Side-chain replacements in a minibinder against a phage DNA packaging protein

The starting design is a helical minibinder of 92 residues, modelled against a phage DNA packaging protein from Lactobacillaceae.

Target sequence: MADETDELLDDLKLSLRIDGDDDDSLLNRLLSAARSNIVGKVGNNITGFYDHNDEFNWAVMLLASHWYINRSATDDVERYETPIALEDLTLSLKELYLVAERGVDDGQTDSGISI

Starting design: SAAMKILKKLLKELKYAETVKEVKEIFKKAIEEAKKMGVPEEKIEYYIEQYEKGERLYKGAPEDDPLALIMLKYQVQKFIKYLLKVEEAREQ

Backbone model:
Amino acid sequence: MADETDELLDDLKLSLRIDGDDDDSLLNRLLSAARSNIVGKVGNNITGFYDHNDEFNWAVMLLASHWYINRSATDDVERYETPIALEDLTLSLKELYLVAERGVDDGQTDSGISI
Amino acid sequence: SAAMKILKKLLKELKYAETVKEVKEIFKKAIEEAKKMGVPEEKIEYYIEQYEKGERLYKGAPEDDPLALIMLKYQVQKFIKYLLKVEEAREQ
Repeated sequence: MADETDELLDDLKLSLRIDGDDDDSLLNRLLSAARSNIVGKVGNNITGFYDHNDEFNWAVMLLASHWYINRSATDDVERYETPIALEDLTLSLKELYLVAERGVDDGQTDSGISI
Repeated sequence: SAAMKILKKLLKELKYAETVKEVKEIFKKAIEEAKKMGVPEEKIEYYIEQYEKGERLYKGAPEDDPLALIMLKYQVQKFIKYLLKVEEAREQ
């Protein structure tokens, strides 16, 4: 949980070629917003569904990166378009979430992808 | 260790890769290192499948498309970090 947040910041900076710490506060806010956005689209009634979830982390990285790359433009409609790849990842996550919701009313495990 | 140094160098090269072709070359080098380390083929195949999924999602994008780079870099860096953890456990 907390380890994934710190690791994801490092991963984001690597992917964006960011050196130094000047944007860490902004990047953390973008990651937090991206997590909330995707969880809102997928679901938030299964404890641990997002823990160690590689596909979720991949989608969070993509969305946060998208916002970071487009952060400086004004009135650019393209800044608000959802990347096609993000839509595919979000739909995949939603499918896994619905399967987990139907298959396990007695408790939630991880998505079963990582370990 | 030699594996540790190679993997850390690959991760640094990955950060500054500017094209999908460069990212794929780094991934291939990481696969070669994983094989030398004796990583089970099933684990290597898992990461190859994840990388290929990323390639399908961005099929036809320019070589320098920023989101394609980020998408593919994520999978490669995840693999390299996995390999680093494996090597660290061995070097106790």

Binder helix 4 lays L67, I70, M71 and Y74 across a largely nonpolar surface that includes target L16, W58, M61 and L62. Helix 1 meets target L14 and the loop from R17 to D19, while helix 3 reaches target E55, W58 and A85. All structures and binding changes here are computed, and none is confirmed by measurement. Each variant is made from the baseline, the best design so far.

With M to L at binder position 71, predicted affinity falls sharply. M71 nestles against target W58, L62 and L89 and makes a backbone hydrogen bond to W58. The leucine variant cannot be placed reliably, which suggests that hydrophobicity alone is not enough here.

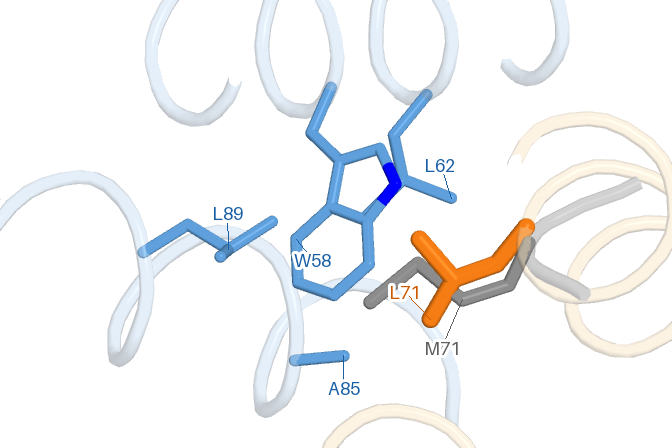
M to L at position 71, with the old side chain gray, the new one orange, and target W58, L62 and L89 blue. Each close-up shows one of several predicted models, with close polar atoms joined by dashes; the text follows the consensus of the predictions, so the two can differ.

If Y to D is introduced at position 16, the computed verdict is a large impairment. The tyrosine hydrogen-bonds to target D19, whereas aspartate only grazes target R17. Trading a donor for a negative charge near D19 is the likely cost.

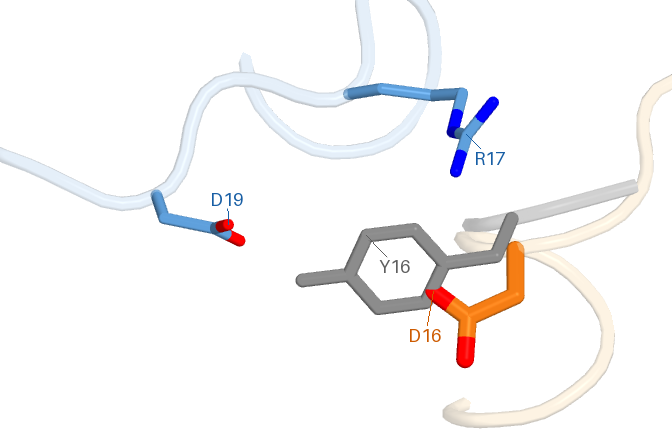
Y to D at position 16, beside target R17 and D19.

For L to R at position 67, expected affinity is compromised. Leucine rests against target L62, H66 and P83. Arginine instead reaches target Y80 and hydrogen-bonds to H66 and the E81 backbone, apparently too little to repay the lost nonpolar packing.

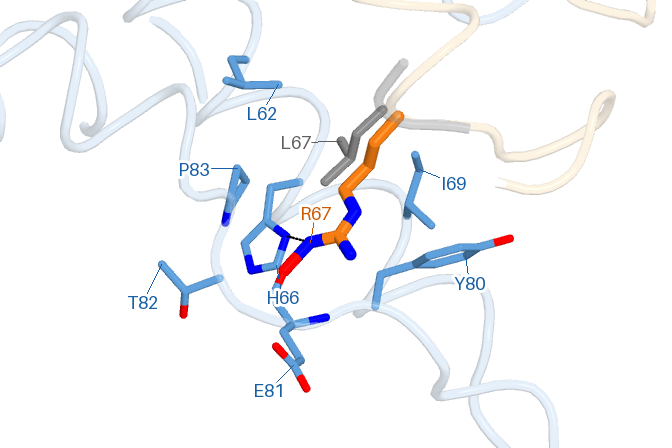
L to R at position 67, with target L62, H66, Y80, E81 and P83.

Computationally, the binder carrying K to H at position 53 binds less well than the baseline. Histidine keeps the contact with target W58 but loses the salt bridge to target E55, probably because it is shorter and mostly uncharged.

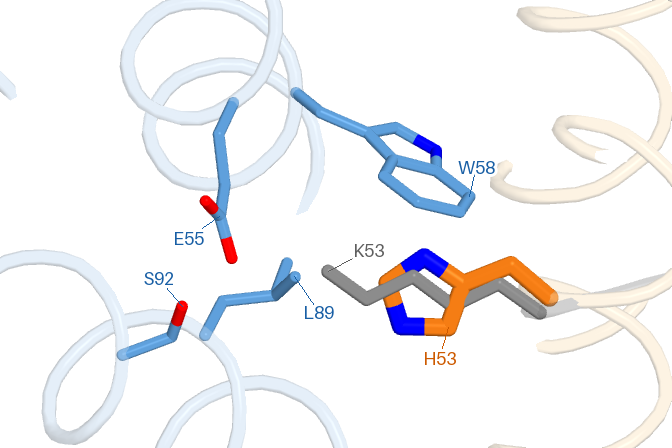
K to H at position 53, near target E55 and W58.

With K to R at position 15, affinity is expected to decrease. Arginine preserves the salt bridge to target D19 and the hydrogen bond to the target I18 backbone, but gives up contact with target R17. Binder L11 also leaves target L14, so the broader charged group may fit less neatly.

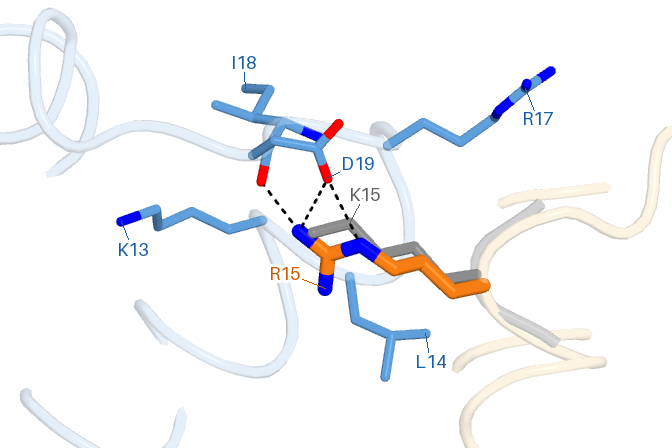
K to R at position 15, with target L14, R17, I18 and D19.

If M to S is introduced at position 71, binding is predicted to suffer severely, and no dependable placement emerges. A small polar serine presumably cannot fill the space among target W58, L62 and L89.

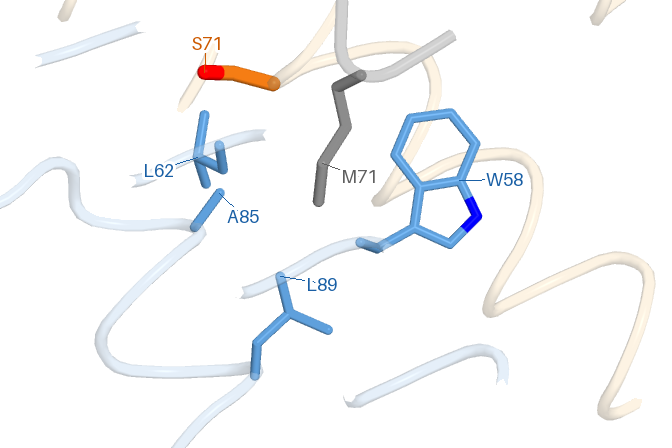
M to S at position 71, with target W58, L62 and L89.

For L to I at position 11, modelled affinity is essentially unaltered. Both isomers touch target L14, so this contact seems tolerant of branching. The baseline keeps leucine.

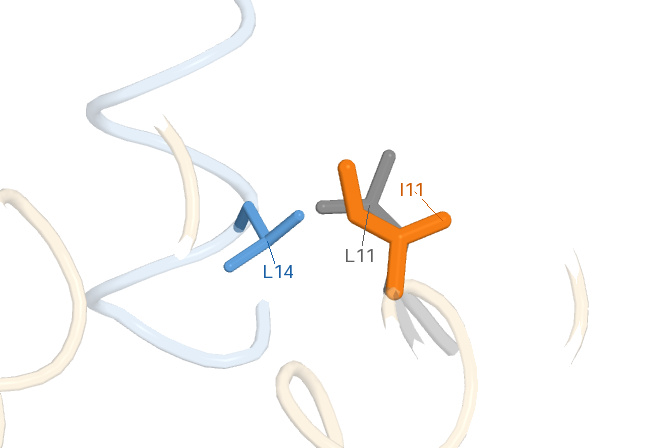
L to I at position 11, beside target L14.

In the computation, M to V at position 71 compares very unfavorably with the baseline. Again there is no trustworthy bound arrangement to inspect. Together with leucine and serine, valine suggests that the surface around target W58 needs methionine's long, flexible, unbranched chain.

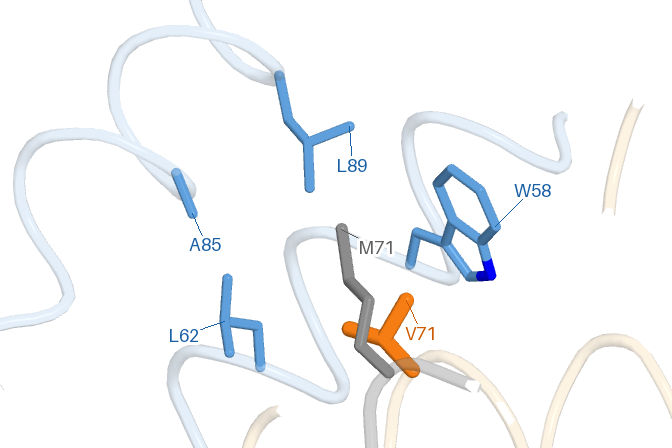
M to V at position 71, with target W58, L62 and L89.

With Y to M at position 58, predicted affinity stays about level. The tyrosine leans on target A85, and methionine scarcely reaches it, so this contact appears to contribute little. The replacement is not carried forward.

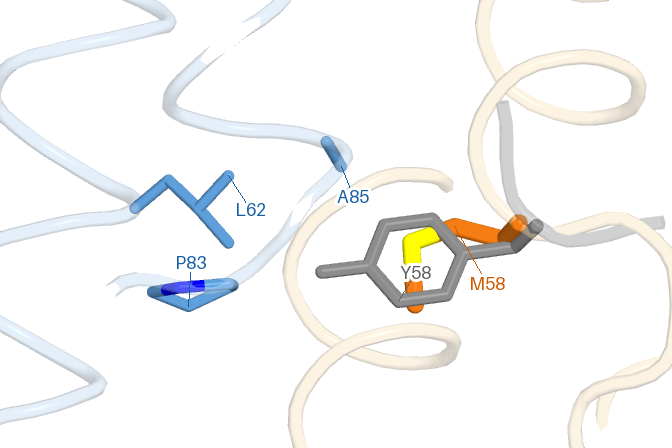
Y to M at position 58, near target P83 and A85.

If K to H is introduced at position 15, the modelled result is a large impairment. Histidine retains only the contact with target L14 and loses those with target R17, I18 and D19. It probably lacks both the reach and the charge to hold that loop.

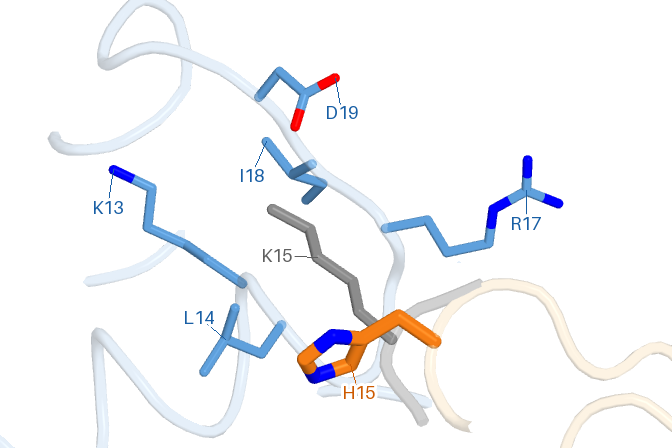
K to H at position 15, with target L14, R17, I18 and D19.

For K to M at position 15, computed affinity is reduced. Methionine lies along target L14 and R17 as lysine does, but makes neither the D19 salt bridge nor the I18 backbone hydrogen bond. This points to a role for lysine's charged tip.

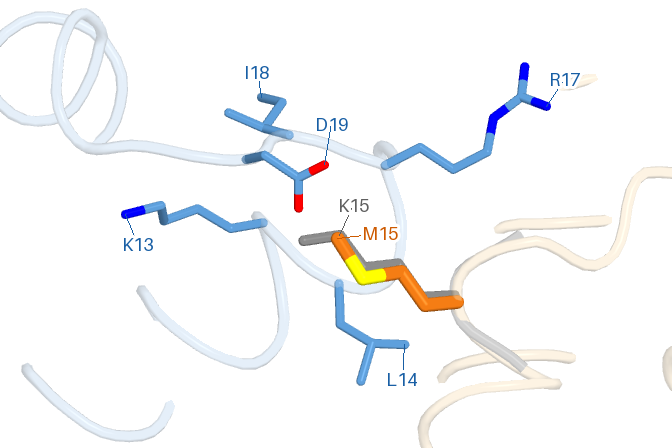
K to M at position 15, with target L14, R17, I18 and D19.

As modelled, the binder carrying K to F at position 15 binds more weakly than the baseline. The ring touches target L14, R17, I18 and D19 without polar bonds, and binder Y16 loses its hydrogen bond to target D19. Covering the loop seems a poor substitute for bonding to it.

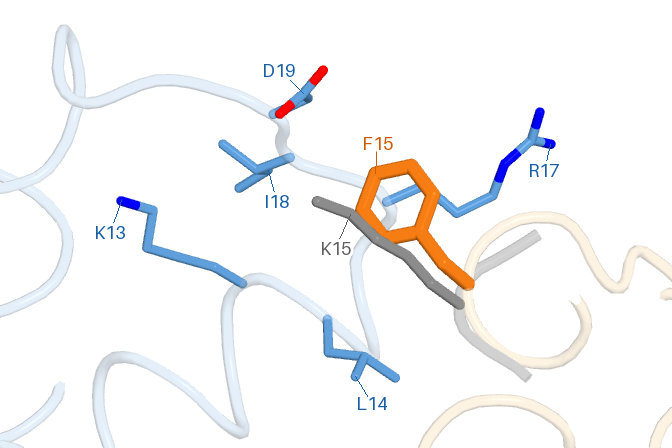
K to F at position 15, with target L14, R17, I18 and D19.

With L to N at position 67, affinity is predicted to drop. Asparagine keeps target L62 but trades target H66 and P83 for hydrogen bonds to S65 and T82. The binder shifts, and its L11 and L14 both leave target L14, so the cost may extend to helix 1.

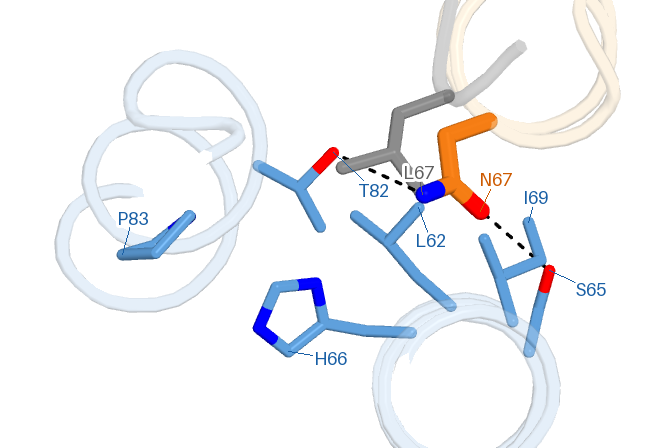
L to N at position 67, with target L62, S65, H66, T82 and P83.

If K to Y is introduced at position 15, the computed verdict is impairment. Tyrosine hydrogen-bonds to target D19 and the R17 backbone, but the salt bridge and the bond to target I18 disappear, as does the bond from binder Y16 to target D19. A neutral hydroxyl apparently cannot stand in for lysine's amine.

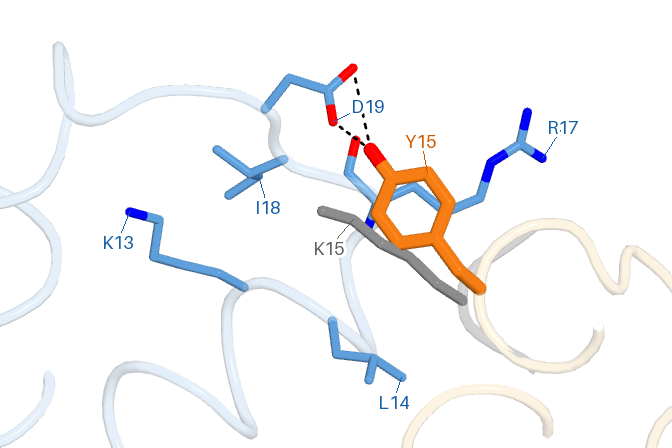
K to Y at position 15, with target L14, R17, I18 and D19.

For K to Q at position 73, expected affinity is compromised. Either residue only brushes target S15 and R17, so direct contacts do not explain the result. Helix 1 contacts do change: binder K15 and A17 gain backbone hydrogen bonds to target R17, while binder K15 and Y16 lose their hydrogen bonds to target I18 and D19, respectively.

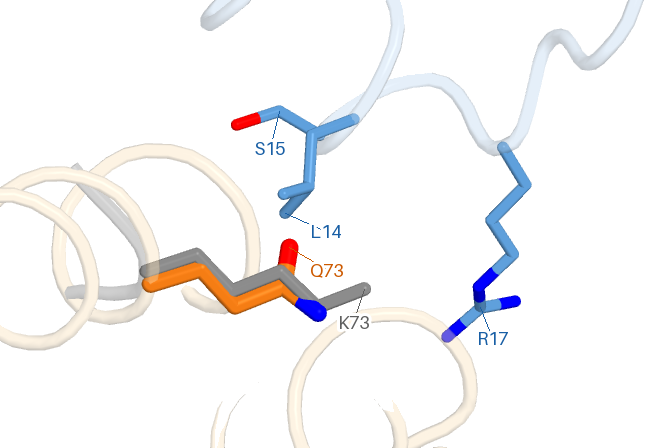
K to Q at position 73, near target S15 and R17.

Computationally, the variant with K to E at position 73 binds far less well than the baseline. Glutamate only skims target S15, and helix 1 contacts change much as with glutamine. The larger penalty may reflect charge reversal against an acidic target, though the contacts do not establish this.

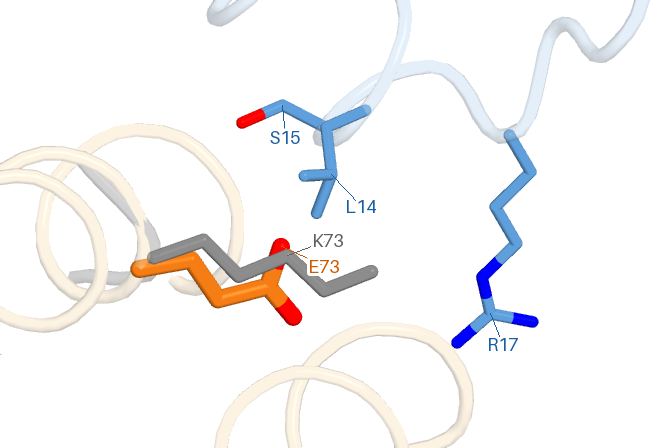
K to E at position 73, near target S15 and R17.

With Q to L at position 77, affinity is expected to increase. Glutamine hydrogen-bonds to target S15 and the D11 backbone while lying against target D11 and L14. Leucine keeps only the packing. A nonpolar side chain may suit target L14 better and cost less to remove from water. This variant becomes the baseline.

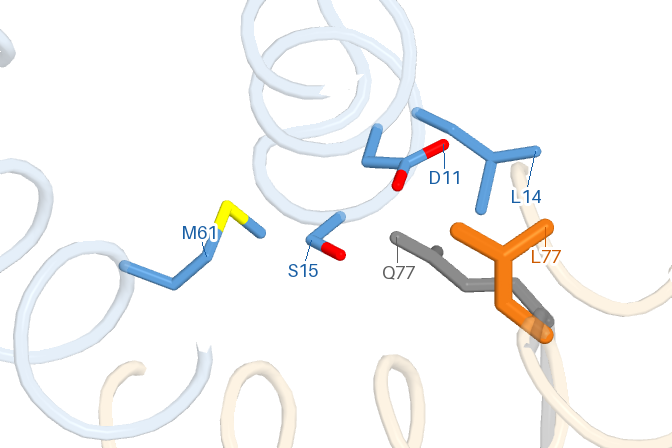
Q to L at position 77, with target D11, L14 and S15.

If K to N is introduced at position 81 of this new baseline, binding is predicted to weaken. Lysine forms a salt bridge with target D11, which the short, neutral asparagine hardly reaches. That lost pairing is the likely cause, and lysine stays.

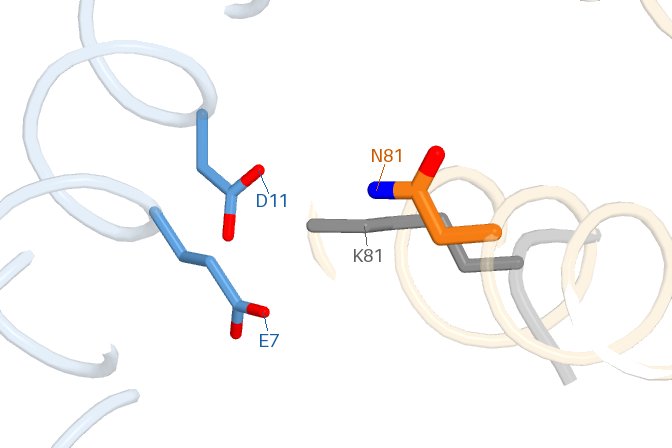
K to N at position 81, near target E7 and D11.

For I to V at position 70, modelled affinity is improved. Valine, one carbon smaller, keeps the contacts with target S15, L16 and S65. Binder L67 now also meets target I69, and binder Y16 settles against target D19, perhaps because less bulk allows closer seating. The replacement is kept.

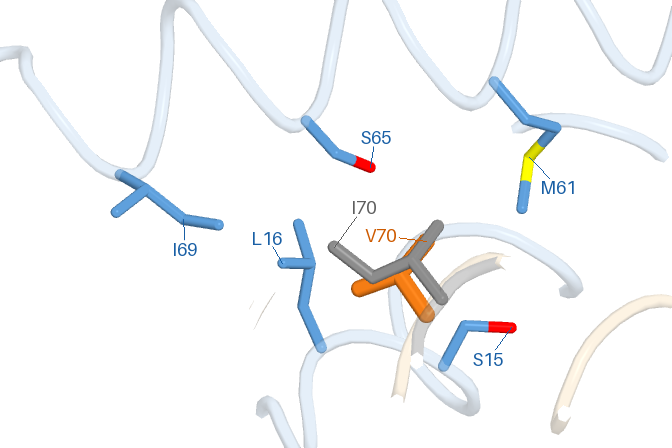
I to V at position 70, with target S15, L16, S65 and I69.

The best design overall combines Q to L at position 77 with I to V at position 70. It is predicted to bind far better than the starting design, and its interface is modelled with confidence.

Final design: SAAMKILKKLLKELKYAETVKEVKEIFKKAIEEAKKMGVPEEKIEYYIEQYEKGERLYKGAPEDDPLALVMLKYQVLKFIKYLLKVEEAREQ

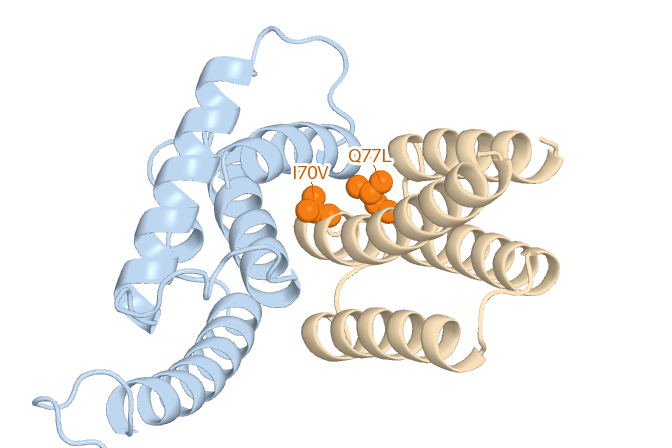
The final complex, with the target pale blue, the binder pale orange, and binder V70 and L77 as orange spheres.

Against this target, the predictions favor a closely fitted nonpolar face on binder helix 4: flexible methionine at 71 against target W58 and L62, leucine at 67 by target L62 and H66, compact valine at 70 by target L16, and leucine at 77 beside target L14. Around that face they favor lysines at binder positions 15, 53 and 81, paired with target D19, E55 and D11 respectively, along with tyrosine at 16 as a donor to target D19. Lysine is also preferred at 73, for less clear reasons. Binder positions 11 and 58 each tolerate the one nonpolar replacement tried.

The predictions disfavor shorter or branched side chains at 71, polar ones at 67, acidic ones at 16 or 73, and removing the charge from these lysines. At position 15, even arginine is predicted to bind less well, so shape appears to matter alongside charge.